The target was a HEPN domain protein from Cyanophyceae.

Target sequence: MSEISKLLSLSSEDLGTAEFLYEAQRYRSCISRAYYSMFYAAQALLLSEGLDTSTHKGVIKLINQHFANTGKLSPDVARLLKSNYDLRQSGDYSTDFVADEIVANRAIADAKNFIGVIREILIGKEL

Starting antibody Fv, numbered sequentially along each chain: VH: EVQLVESGGGLVQPGGSLRLSCAASGFTLSNNLMNWVRQAPGKGLEWVGEILKLTRSDTTHYAESVKGRFTISRDDSKNSLYLQMNSLKTEDTAVYYCARLGGPTPPSAGEKYPFSPWGQGTTVTVSS VL: DIVMTQTPLSLSVTPGQPASISCKSSQSSNPPVLKFYLNWVLQKPGQSPQRLIYEASIRDSGVPDRFSGSGSGTDFTLKISRVEAEDVGVYYCMQTLYAPTFGQGTKLEIK

Co-folded model of the target and the binder:
């Protein structure tokens, strides 16, 4: 799966970048990269079912419709994508939001959990 | 089944040290943000600290009341979490829980349900 | 640190009657995402804590539907539509967006 493998590679690269930004104390940027690592993994999962969308809300919607609501993915794991999208939006657009090392750590933890589940599902499909 | 089991509690004098252990089964501890939480006799719950594995390092954070005295660590080969407690004070007397405080059920368990496991606790008593 | 303030701190309820517990965050400028990190935890007498509600409104597996959570921003509520004897214990709200903090707890008793 060349296209799926490319998306998973982008996912892994952005997760590594998020960890680097965390260590550099660049917490707003860390949150953004953590979210994009999840977004690319979600796109890879959708593509494995022949589904394609380029918008954030489209990806969130299709993941819920085709994976969470059908039992292929835990609804809680699917909600990590939405919550981290909203977290990234707060970091980009809210002057009241404080992104510190702990919030950034939450974003990395959520991304690792979400991507880990998606990798397990995709490994099962390669049979 | 997902389970956390704490051990290592006991009676210790002020200024002493103890090491608590938390053995996890049914999920991979290193994939999760793990916490220690304590409860003094007759009191509410108090967060002690957390640990998360990054690719090249661990991140740890501590409540101000324990910072510099307590250290959280992890042994991936034993799927175990530790709390090293040094310079113990009488106000550290509590039941200590290891827990996963938020988020979905760990994926390594193959579980489809949300789950936030807490251990049964281990009692630490600091008194002269 | 974010302070979580619960009211009431003690609640005595006739079986079959409703109960309501409020939890308020000290951070008035919290982003709209706090609800995704707001939990309710029950500690029954002699037991370890157990999560009841996560993401402000979602019941954990096995939690009866008489428990419901709601709220957004800085104000959150746990409701029990019909209190039963097994519901006794101490209820805590907890946020995990920042360094985790718990409310003071609300002790629920049966009259």
């Amino acid at each position: 799966m060349s296209e799926i493998s490319k998306l998973l590679s982008l996912s892994s690269e952005d997760l590594g970048t998020a960890e680097f930004l965390y260590e550099a104390q660049r917490y707003r940027s860390c949150i953004s990269r953590a979210y994009y690592s999840m977004f690319y993994a979600a796109q890879a999962l959708l593509l494995s079912e022949g589904l394609d969308t380029s918008t954030h809300k489209g990806v969130i919607k299709l993941i819920n419709q085709h994976f969470a609501n059908t039992g292929k993915l835990s609804p809680d794991v699917a909600r990590l994508l939405k919550s981290n999208y909203d977290l990234r939006q707060s970091g980009d657009y809210s002057t009241d939001f404080v992104a510190d090392e702990i919030v950034a750590n939450r974003a990395i933890a959520d991304a690792k959990n979400f991507i880990g589940v998606i990798r397990e599902i995709l490994i099962g499909k390669e049979l | 089944e997902v389970q956390l089991v704490e051990s290592g509690g006991g009676l210790v004098q002020p200024g002493g040290s103890l090491r608590l252990s938390c053995a996890a089964s049914g999920f991979t501890l290193s994939n999760n943000l793990m916490n220690w939480v304590r409860q003094a006799p007759g009191k509410g719950l108090e967060w002690v600290g957390e640990i998360l594995k990054l690719t090249r390092s661990d991140t740890t954070h501590y409540a101000e009341s324990v910072k510099g005295r307590f250290t959280i660590s992890r042994d991936d080969s034993k799927n175990s979490l530790y709390l090293q407690m040094n310079s113990l004070k009488t106000e550290d007397t509590a039941v200590y829980y290891c827990a996963r405080l938020g988020g979905p059920t760990p994926p390594s368990a193959g579980e489809k349900y949300p789950f936030s496991p807490w251990g049964q606790g281990t009692t630490v008593t600091v008194s002269s | 640190d974010i302070v979580m303030t619960q009211t009431p701190l003690s609640l005595s309820v006739t079986p079959g009657q409703p109960a309501s517990i409020s939890c308020k965050s000290s951070q008035s400028s919290n982003p709209p995402v706090l609800k995704f990190y707001l939990n309710w935890v029950l500690q029954k007498p002699g037991q370890s804590p157990q999560r009841l509600i996560y993401e402000a409104s979602i019941r954990d597996s096995g939690v009866p539907d008489r428990f419901s959570g709601s709220g957004s921003g800085t104000d959150f509520t746990l409701k029990i539509s019909r209190v039963e004897a097994e519901d006794v214990g101490v209820y805590y709200c907890m946020q995990t967006l920042y360094a985790p903090t718990f409310g003071q707890g609300t002790k629920l008793e049966i009259k």

All structures and effects on binding were computed, not measured.

The first step put aspartate in place of VH Lys53, a CDR-H2 residue with a backbone hydrogen bond to target Lys112. The substitution was predicted to diminish binding sharply, and the starting design remained the baseline. The variant could not be placed reliably on the target. A backbone bond does not itself require lysine, so that contact left the loss unexplained.

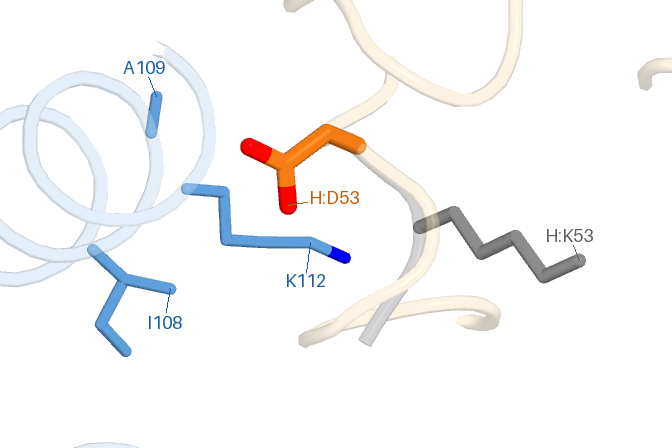
Aspartate (orange) in place of VH Lys53 (gray), overlaid on the baseline pose with target Ile108, Ala109 and Lys112 (blue). Throughout, dashed lines are the polar contacts of just the one model drawn; some don't hold up in repeat predictions, and the text doesn't count them.

Step 2 placed aspartate in CDR-L3 in place of VL Leu97, which rested against target Val103. This was predicted to diminish binding greatly and was dropped. No dependable pose emerged, but a carboxylate would probably pay to shed water beside valine, which offers it no polar partner.

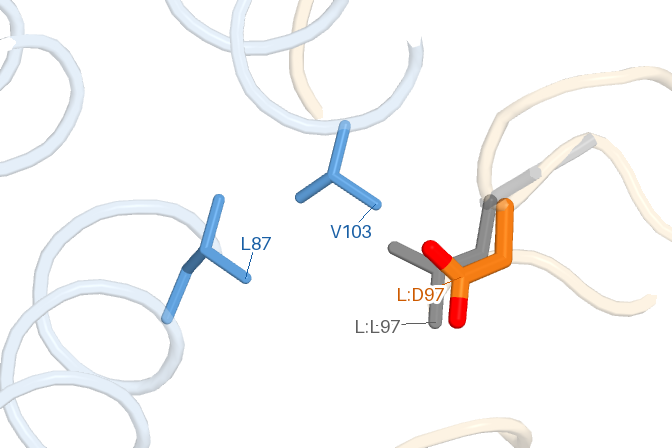
Aspartate in place of VL Leu97, overlaid on the baseline pose with target Leu87 and Val103.

Step 3 tried tyrosine in place of VL Leu97, at the same contact with target Val103. Predicted binding was again much diminished, and leucine stayed. The complex was too uncertain to assign contacts. Together, the two variants suggested a site suited to a nonpolar side chain of moderate size.

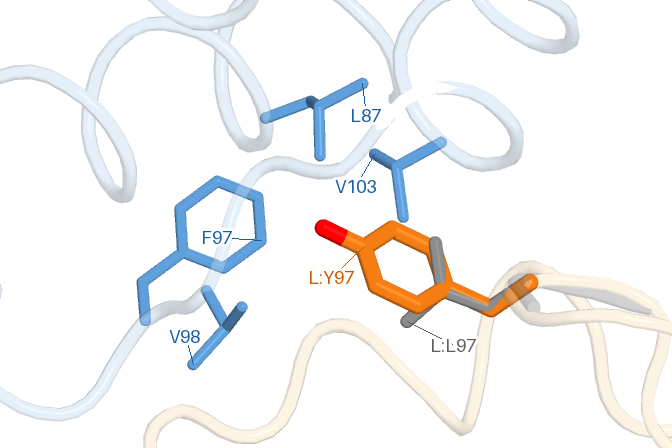
Tyrosine in place of VL Leu97, overlaid on the baseline pose with target Leu87, Phe97, Val98 and Val103.

Step 4 introduced arginine in place of VH Ser57, which hydrogen-bonded from CDR-H2 to Glu23 on a target helix. The substitution was predicted to boost binding and entered the baseline. Arginine formed a salt bridge with the same glutamate, so the gain likely came from adding charge attraction to an existing polar contact.

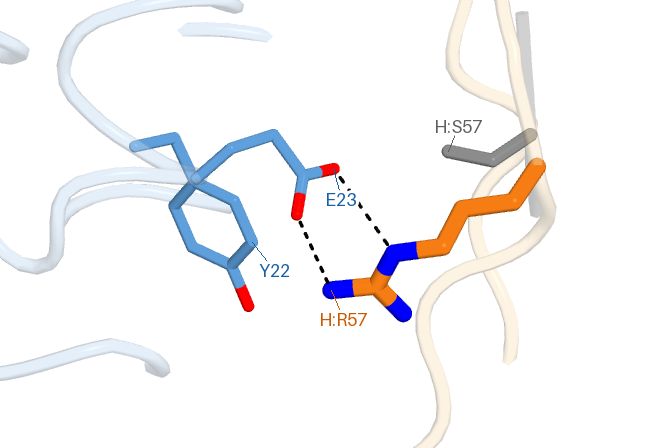
Arginine in place of VH Ser57, with target Tyr22 and Glu23.

Step 5 put glutamate in place of VH Arg57, the new partner of target Glu23. Reversing the charge was predicted to diminish binding severely, so arginine was kept. Although no reliable pose was obtained, repulsion by Glu23 would fit the order at this position: positive ahead of neutral, and negative poorly tolerated.

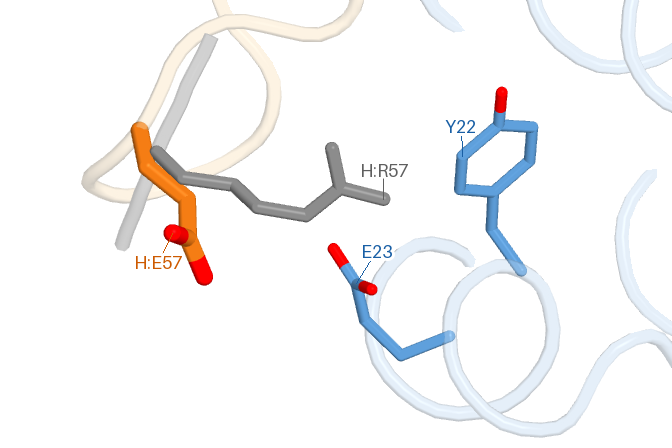
Glutamate in place of VH Arg57, overlaid on the baseline pose with target Tyr22 and Glu23.

Step 6 turned to CDR-H3, with arginine in place of VH Gly103, which had no consistent contact with the target. This was predicted to boost binding and was carried forward. Arginine lay against target Leu80, hydrogen-bonded to Ser83 and formed a salt bridge with Asp110. Its aliphatic stem and charged tip plausibly suited this mixed surface. Nearby, VH Ala109 gained contact with target Ile121, while VH Pro104 lost contact with target Asp76.

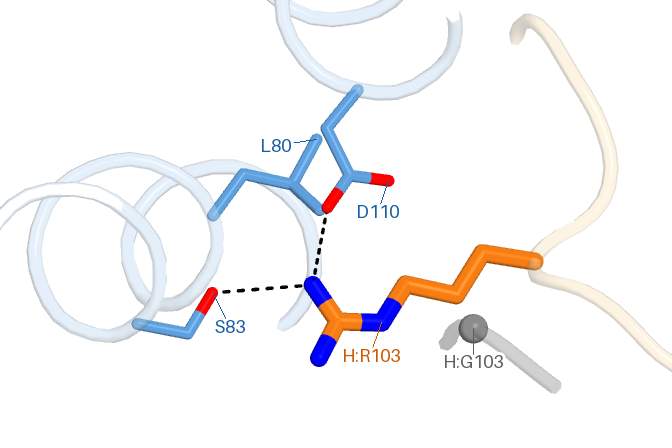
Arginine in place of VH Gly103, with target Leu80, Ser83 and Asp110.

Step 7 tested phenylalanine in place of VH Arg103, which touched target Leu80, Ser83 and Asp110. The ring was predicted to diminish binding, and arginine stayed. Phenylalanine kept the Leu80 contact but made neither polar bond, suggesting that packing alone could not match arginine. VH Leu33 and Glu50 also parted from target Arg106, which may have contributed, although VL Tyr37 now touched that residue.

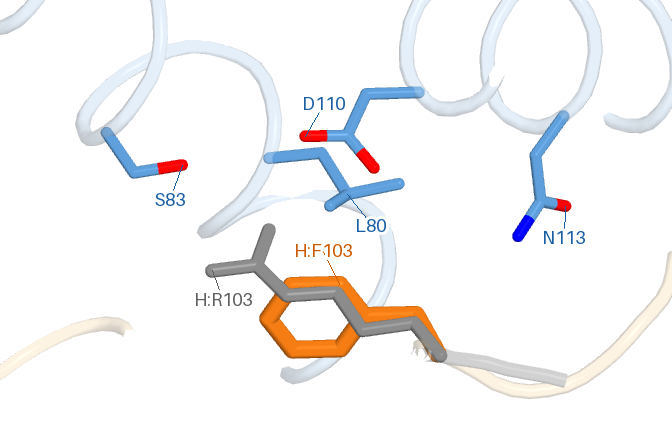
Phenylalanine in place of VH Arg103, with target Leu80, Ser83, Asp110 and Asn113.

In step 8, aspartate stood in place of VH Leu52, a CDR-H2 residue lying against target Asn105 and Ala109. Modelled binding was greatly diminished, and the substitution was discarded. No trustworthy pose was found. The shorter, charged side chain probably gave up nonpolar contact with the helix and was costly to bury.

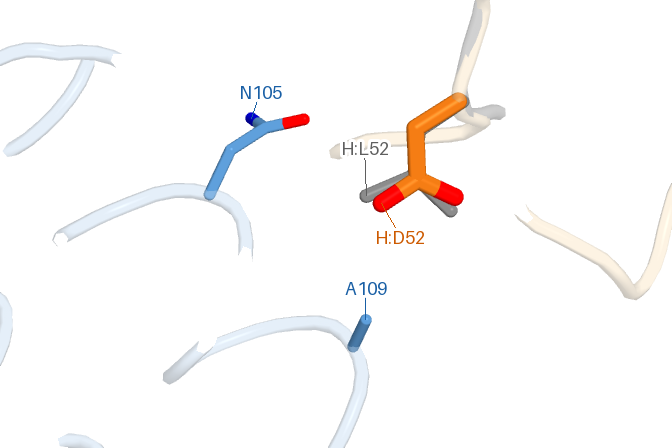
Aspartate in place of VH Leu52, overlaid on the baseline pose with target Asn105 and Ala109.

Step 9 returned to aspartate in place of VL Leu97, which still touched target Val103 in a baseline now carrying both arginines. It was again predicted to diminish binding sharply, yielded no reliable pose and was dropped. Salt bridges elsewhere apparently could not compensate for a charge at this nonpolar contact.

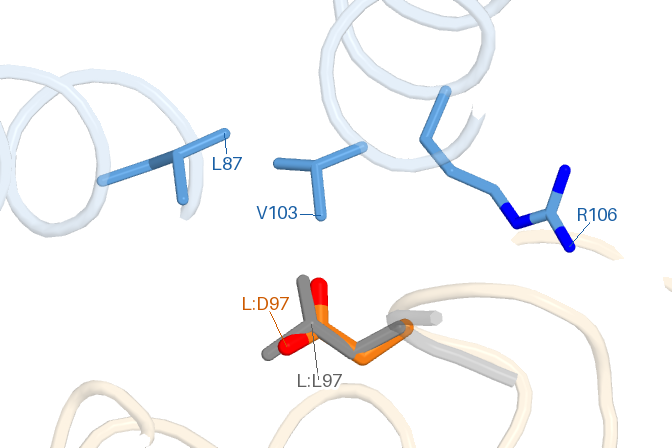
Aspartate in place of VL Leu97, overlaid on the baseline pose with target Leu87, Val103 and Arg106.

Step 10 put proline in place of VH Leu54, which nestled against target Glu19, Tyr22 and Ile108. The change was predicted to diminish binding greatly and was not kept. Proline made no lasting contact, and the Fv shifted: VH Leu33 and Glu50 lost target Arg106 and VH Leu52 lost target Asn105, while VL Asn30 and Pro32 reached target Val98 and Asp96, respectively. Besides removing leucine's packing, proline may have distorted CDR-H2 by restricting its backbone.

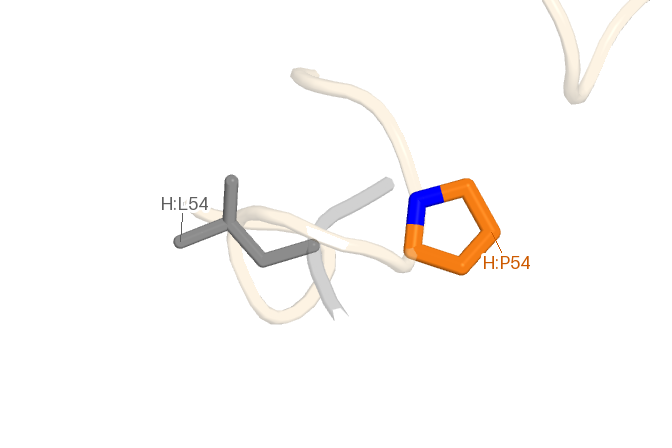
Proline in place of VH Leu54, with the baseline Fv overlaid on the variant's pose.

Step 11 introduced tyrosine in place of VL Phe36, a CDR-L1 residue resting on target Ser83. Predicted to boost binding, this substitution joined the baseline. Tyrosine touched both Ser83 and Asp86 of the target and hydrogen-bonded to the latter, although VH Ala109 lost target Ile121. The hydroxyl likely helped by reaching a carboxylate while the ring kept its packing.

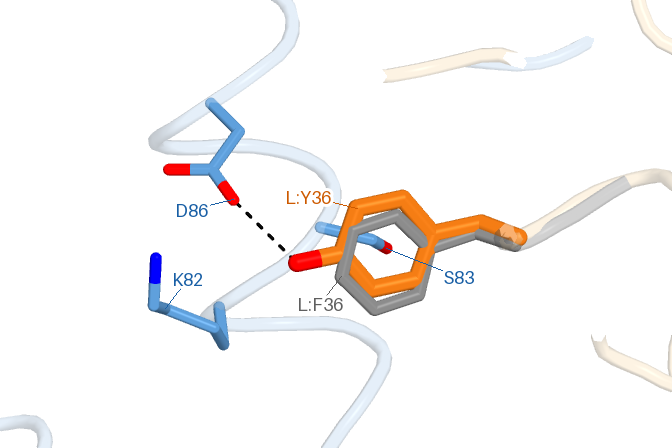
Tyrosine in place of VL Phe36, with target Lys82, Ser83 and Asp86.

Step 12 tried leucine in place of VH Thr105, which only grazed target Asn113 from CDR-H3. Predicted binding was essentially unchanged, so threonine remained. Leucine sat more fully against Asn113, and VH Ala109 gained packing and a backbone hydrogen bond with target Glu120. The contacts did not explain the lack of a gain.

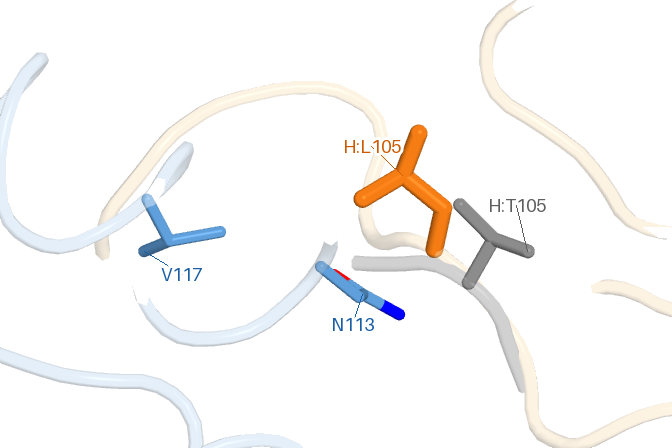
Leucine in place of VH Thr105, with target Asn113 and Val117.

Step 13 put alanine in place of the neighbouring VH Pro106, which contacted target Val77, Asn113 and Val117. This was predicted to leave binding about the same and was not adopted. Alanine merely brushed Asn113 and Val117, while VL Asn30 gained a hydrogen bond to target Ser94. Proline's packing may have mattered little, or the new bond may have offset its loss.

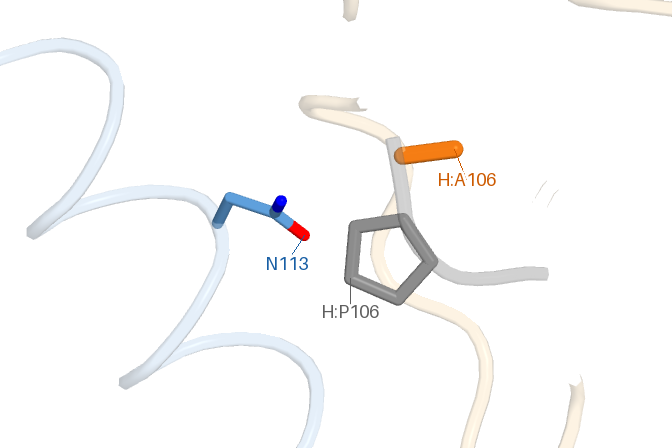
Alanine in place of VH Pro106, with target Asn113 and the baseline Fv overlaid on the variant's pose.

Step 14 tested threonine in place of VL Glu55, a CDR-L2 residue that formed a salt bridge with target Arg79 but also lay near target Asp76. No appreciable change in binding was predicted, and glutamate stayed. Threonine made no persistent contact, so the loss of attraction may have been balanced by relief from repulsion. Other changes complicated that reading: VH Thr105 gained target Val77 and Leu80, and VL Tyr37 lost its hydrogen bond to target Asp110.

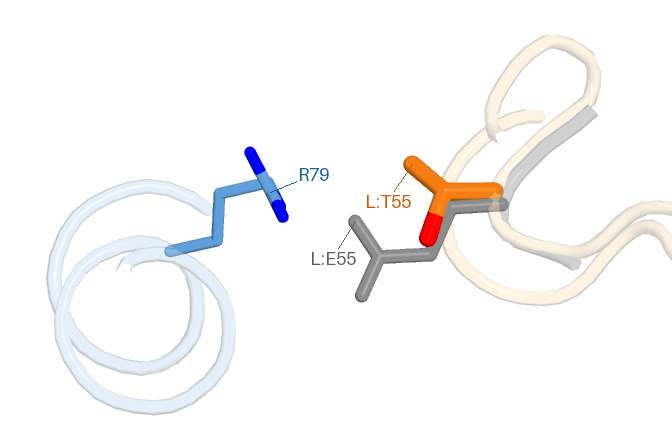
Threonine in place of VL Glu55, with target Arg79.

Step 15 put aspartate in place of VH Glu50, the CDR-H2 salt-bridge partner of target Arg106. Computed binding held roughly level, and the baseline was retained. The bridge disappeared, presumably because aspartate was too short, as did the backbone bond from VL Tyr98 to target Arg106. New hydrogen bonds from VH Arg103 and VL Tyr98 to the target backbone, at Arg79 and Val98 respectively, may have compensated.

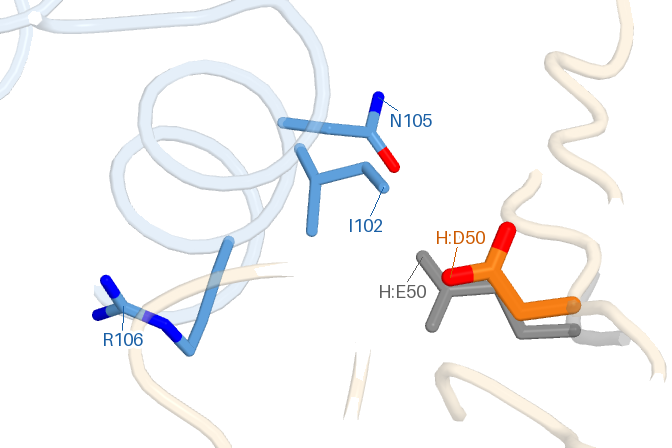
Aspartate in place of VH Glu50, with target Ile102, Asn105 and Arg106.

Step 16 introduced phenylalanine in place of VH Leu52, which in this baseline touched target Ala109. The predicted effect on binding was negligible, and leucine was kept. The ring contacted both Asn105 and Ala109 of the target, and CDR-H3 gained contacts while VL Ile58 lost target Arg79. Set beside the aspartate variant, this suggested that nonpolar character mattered more here than exact size.

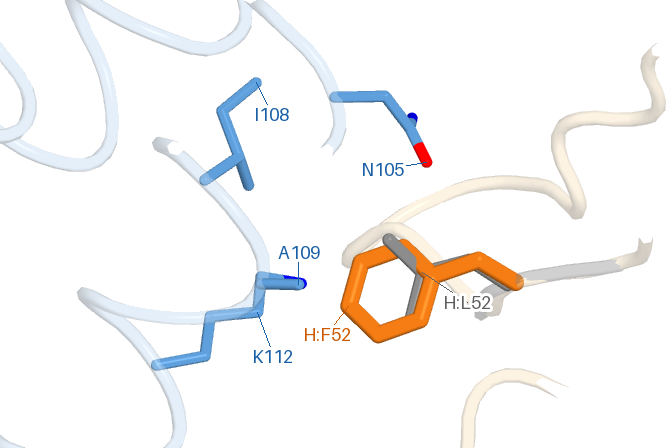
Phenylalanine in place of VH Leu52, with target Asn105, Ile108, Ala109 and Lys112.

Step 17 tried serine in place of VH Asn31, a CDR-H1 residue in marginal contact with target Asn113. Binding was predicted to stay much the same, so asparagine remained. Serine had no regular target partner, while VH Ala109 gained a backbone hydrogen bond to target Glu120. VH position 31 was probably too peripheral for this mild exchange to matter.

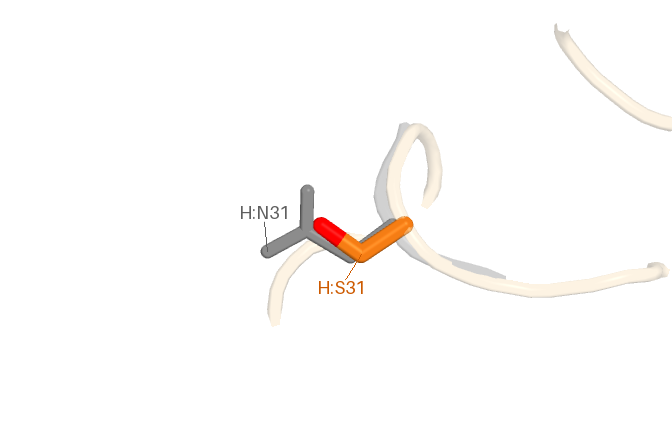
Serine in place of VH Asn31.

The best design was the baseline established in step 11, with arginine in place of both VH Ser57 and VH Gly103 and tyrosine in place of VL Phe36. Together these were predicted to boost binding greatly over the start, with a confidently modelled interface.

Final Fv sequence: VH: EVQLVESGGGLVQPGGSLRLSCAASGFTLSNNLMNWVRQAPGKGLEWVGEILKLTRRDTTHYAESVKGRFTISRDDSKNSLYLQMNSLKTEDTAVYYCARLGRPTPPSAGEKYPFSPWGQGTTVTVSS VL: DIVMTQTPLSLSVTPGQPASISCKSSQSSNPPVLKYYLNWVLQKPGQSPQRLIYEASIRDSGVPDRFSGSGSGTDFTLKISRVEAEDVGVYYCMQTLYAPTFGQGTKLEIK

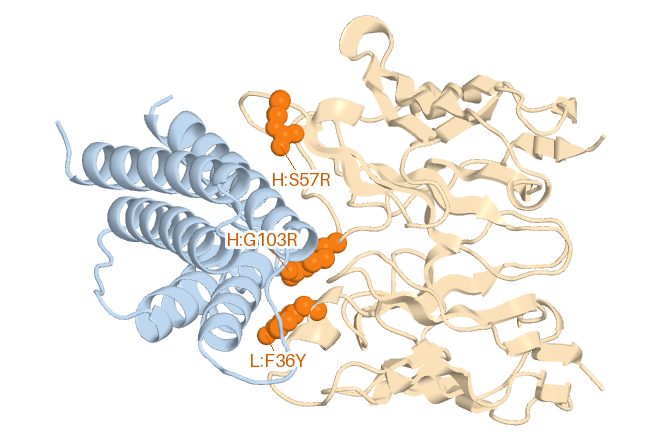
The final complex, with the target in pale blue, the Fv in pale orange and the side chains differing from the start as orange spheres.

Overall, the predictions favored side chains that paired with acidic residues on the target's helices. Arginine at VH 57 matched target Glu23, arginine at VH 103 reached target Asp110 while engaging Leu80 and Ser83, and tyrosine at VL 36 offered a hydroxyl to target Asp86. They also favored keeping nonpolar contacts: leucine or phenylalanine at VH 52 against target Ala109, leucine at VL 97 against target Val103, and leucine at VH 54 against target Tyr22 and Ile108, although only proline was tried there. VH positions 31, 50, 105 and 106 and VL 55 each tolerated the one alternative tested, so neither an added contact nor a lost salt bridge necessarily changed predicted binding. The substitutions to avoid, by these predictions, were acidic residues at VH 52, 53 or 57, aspartate or tyrosine at VL 97, proline at VH 54, and phenylalanine in place of VH Arg103.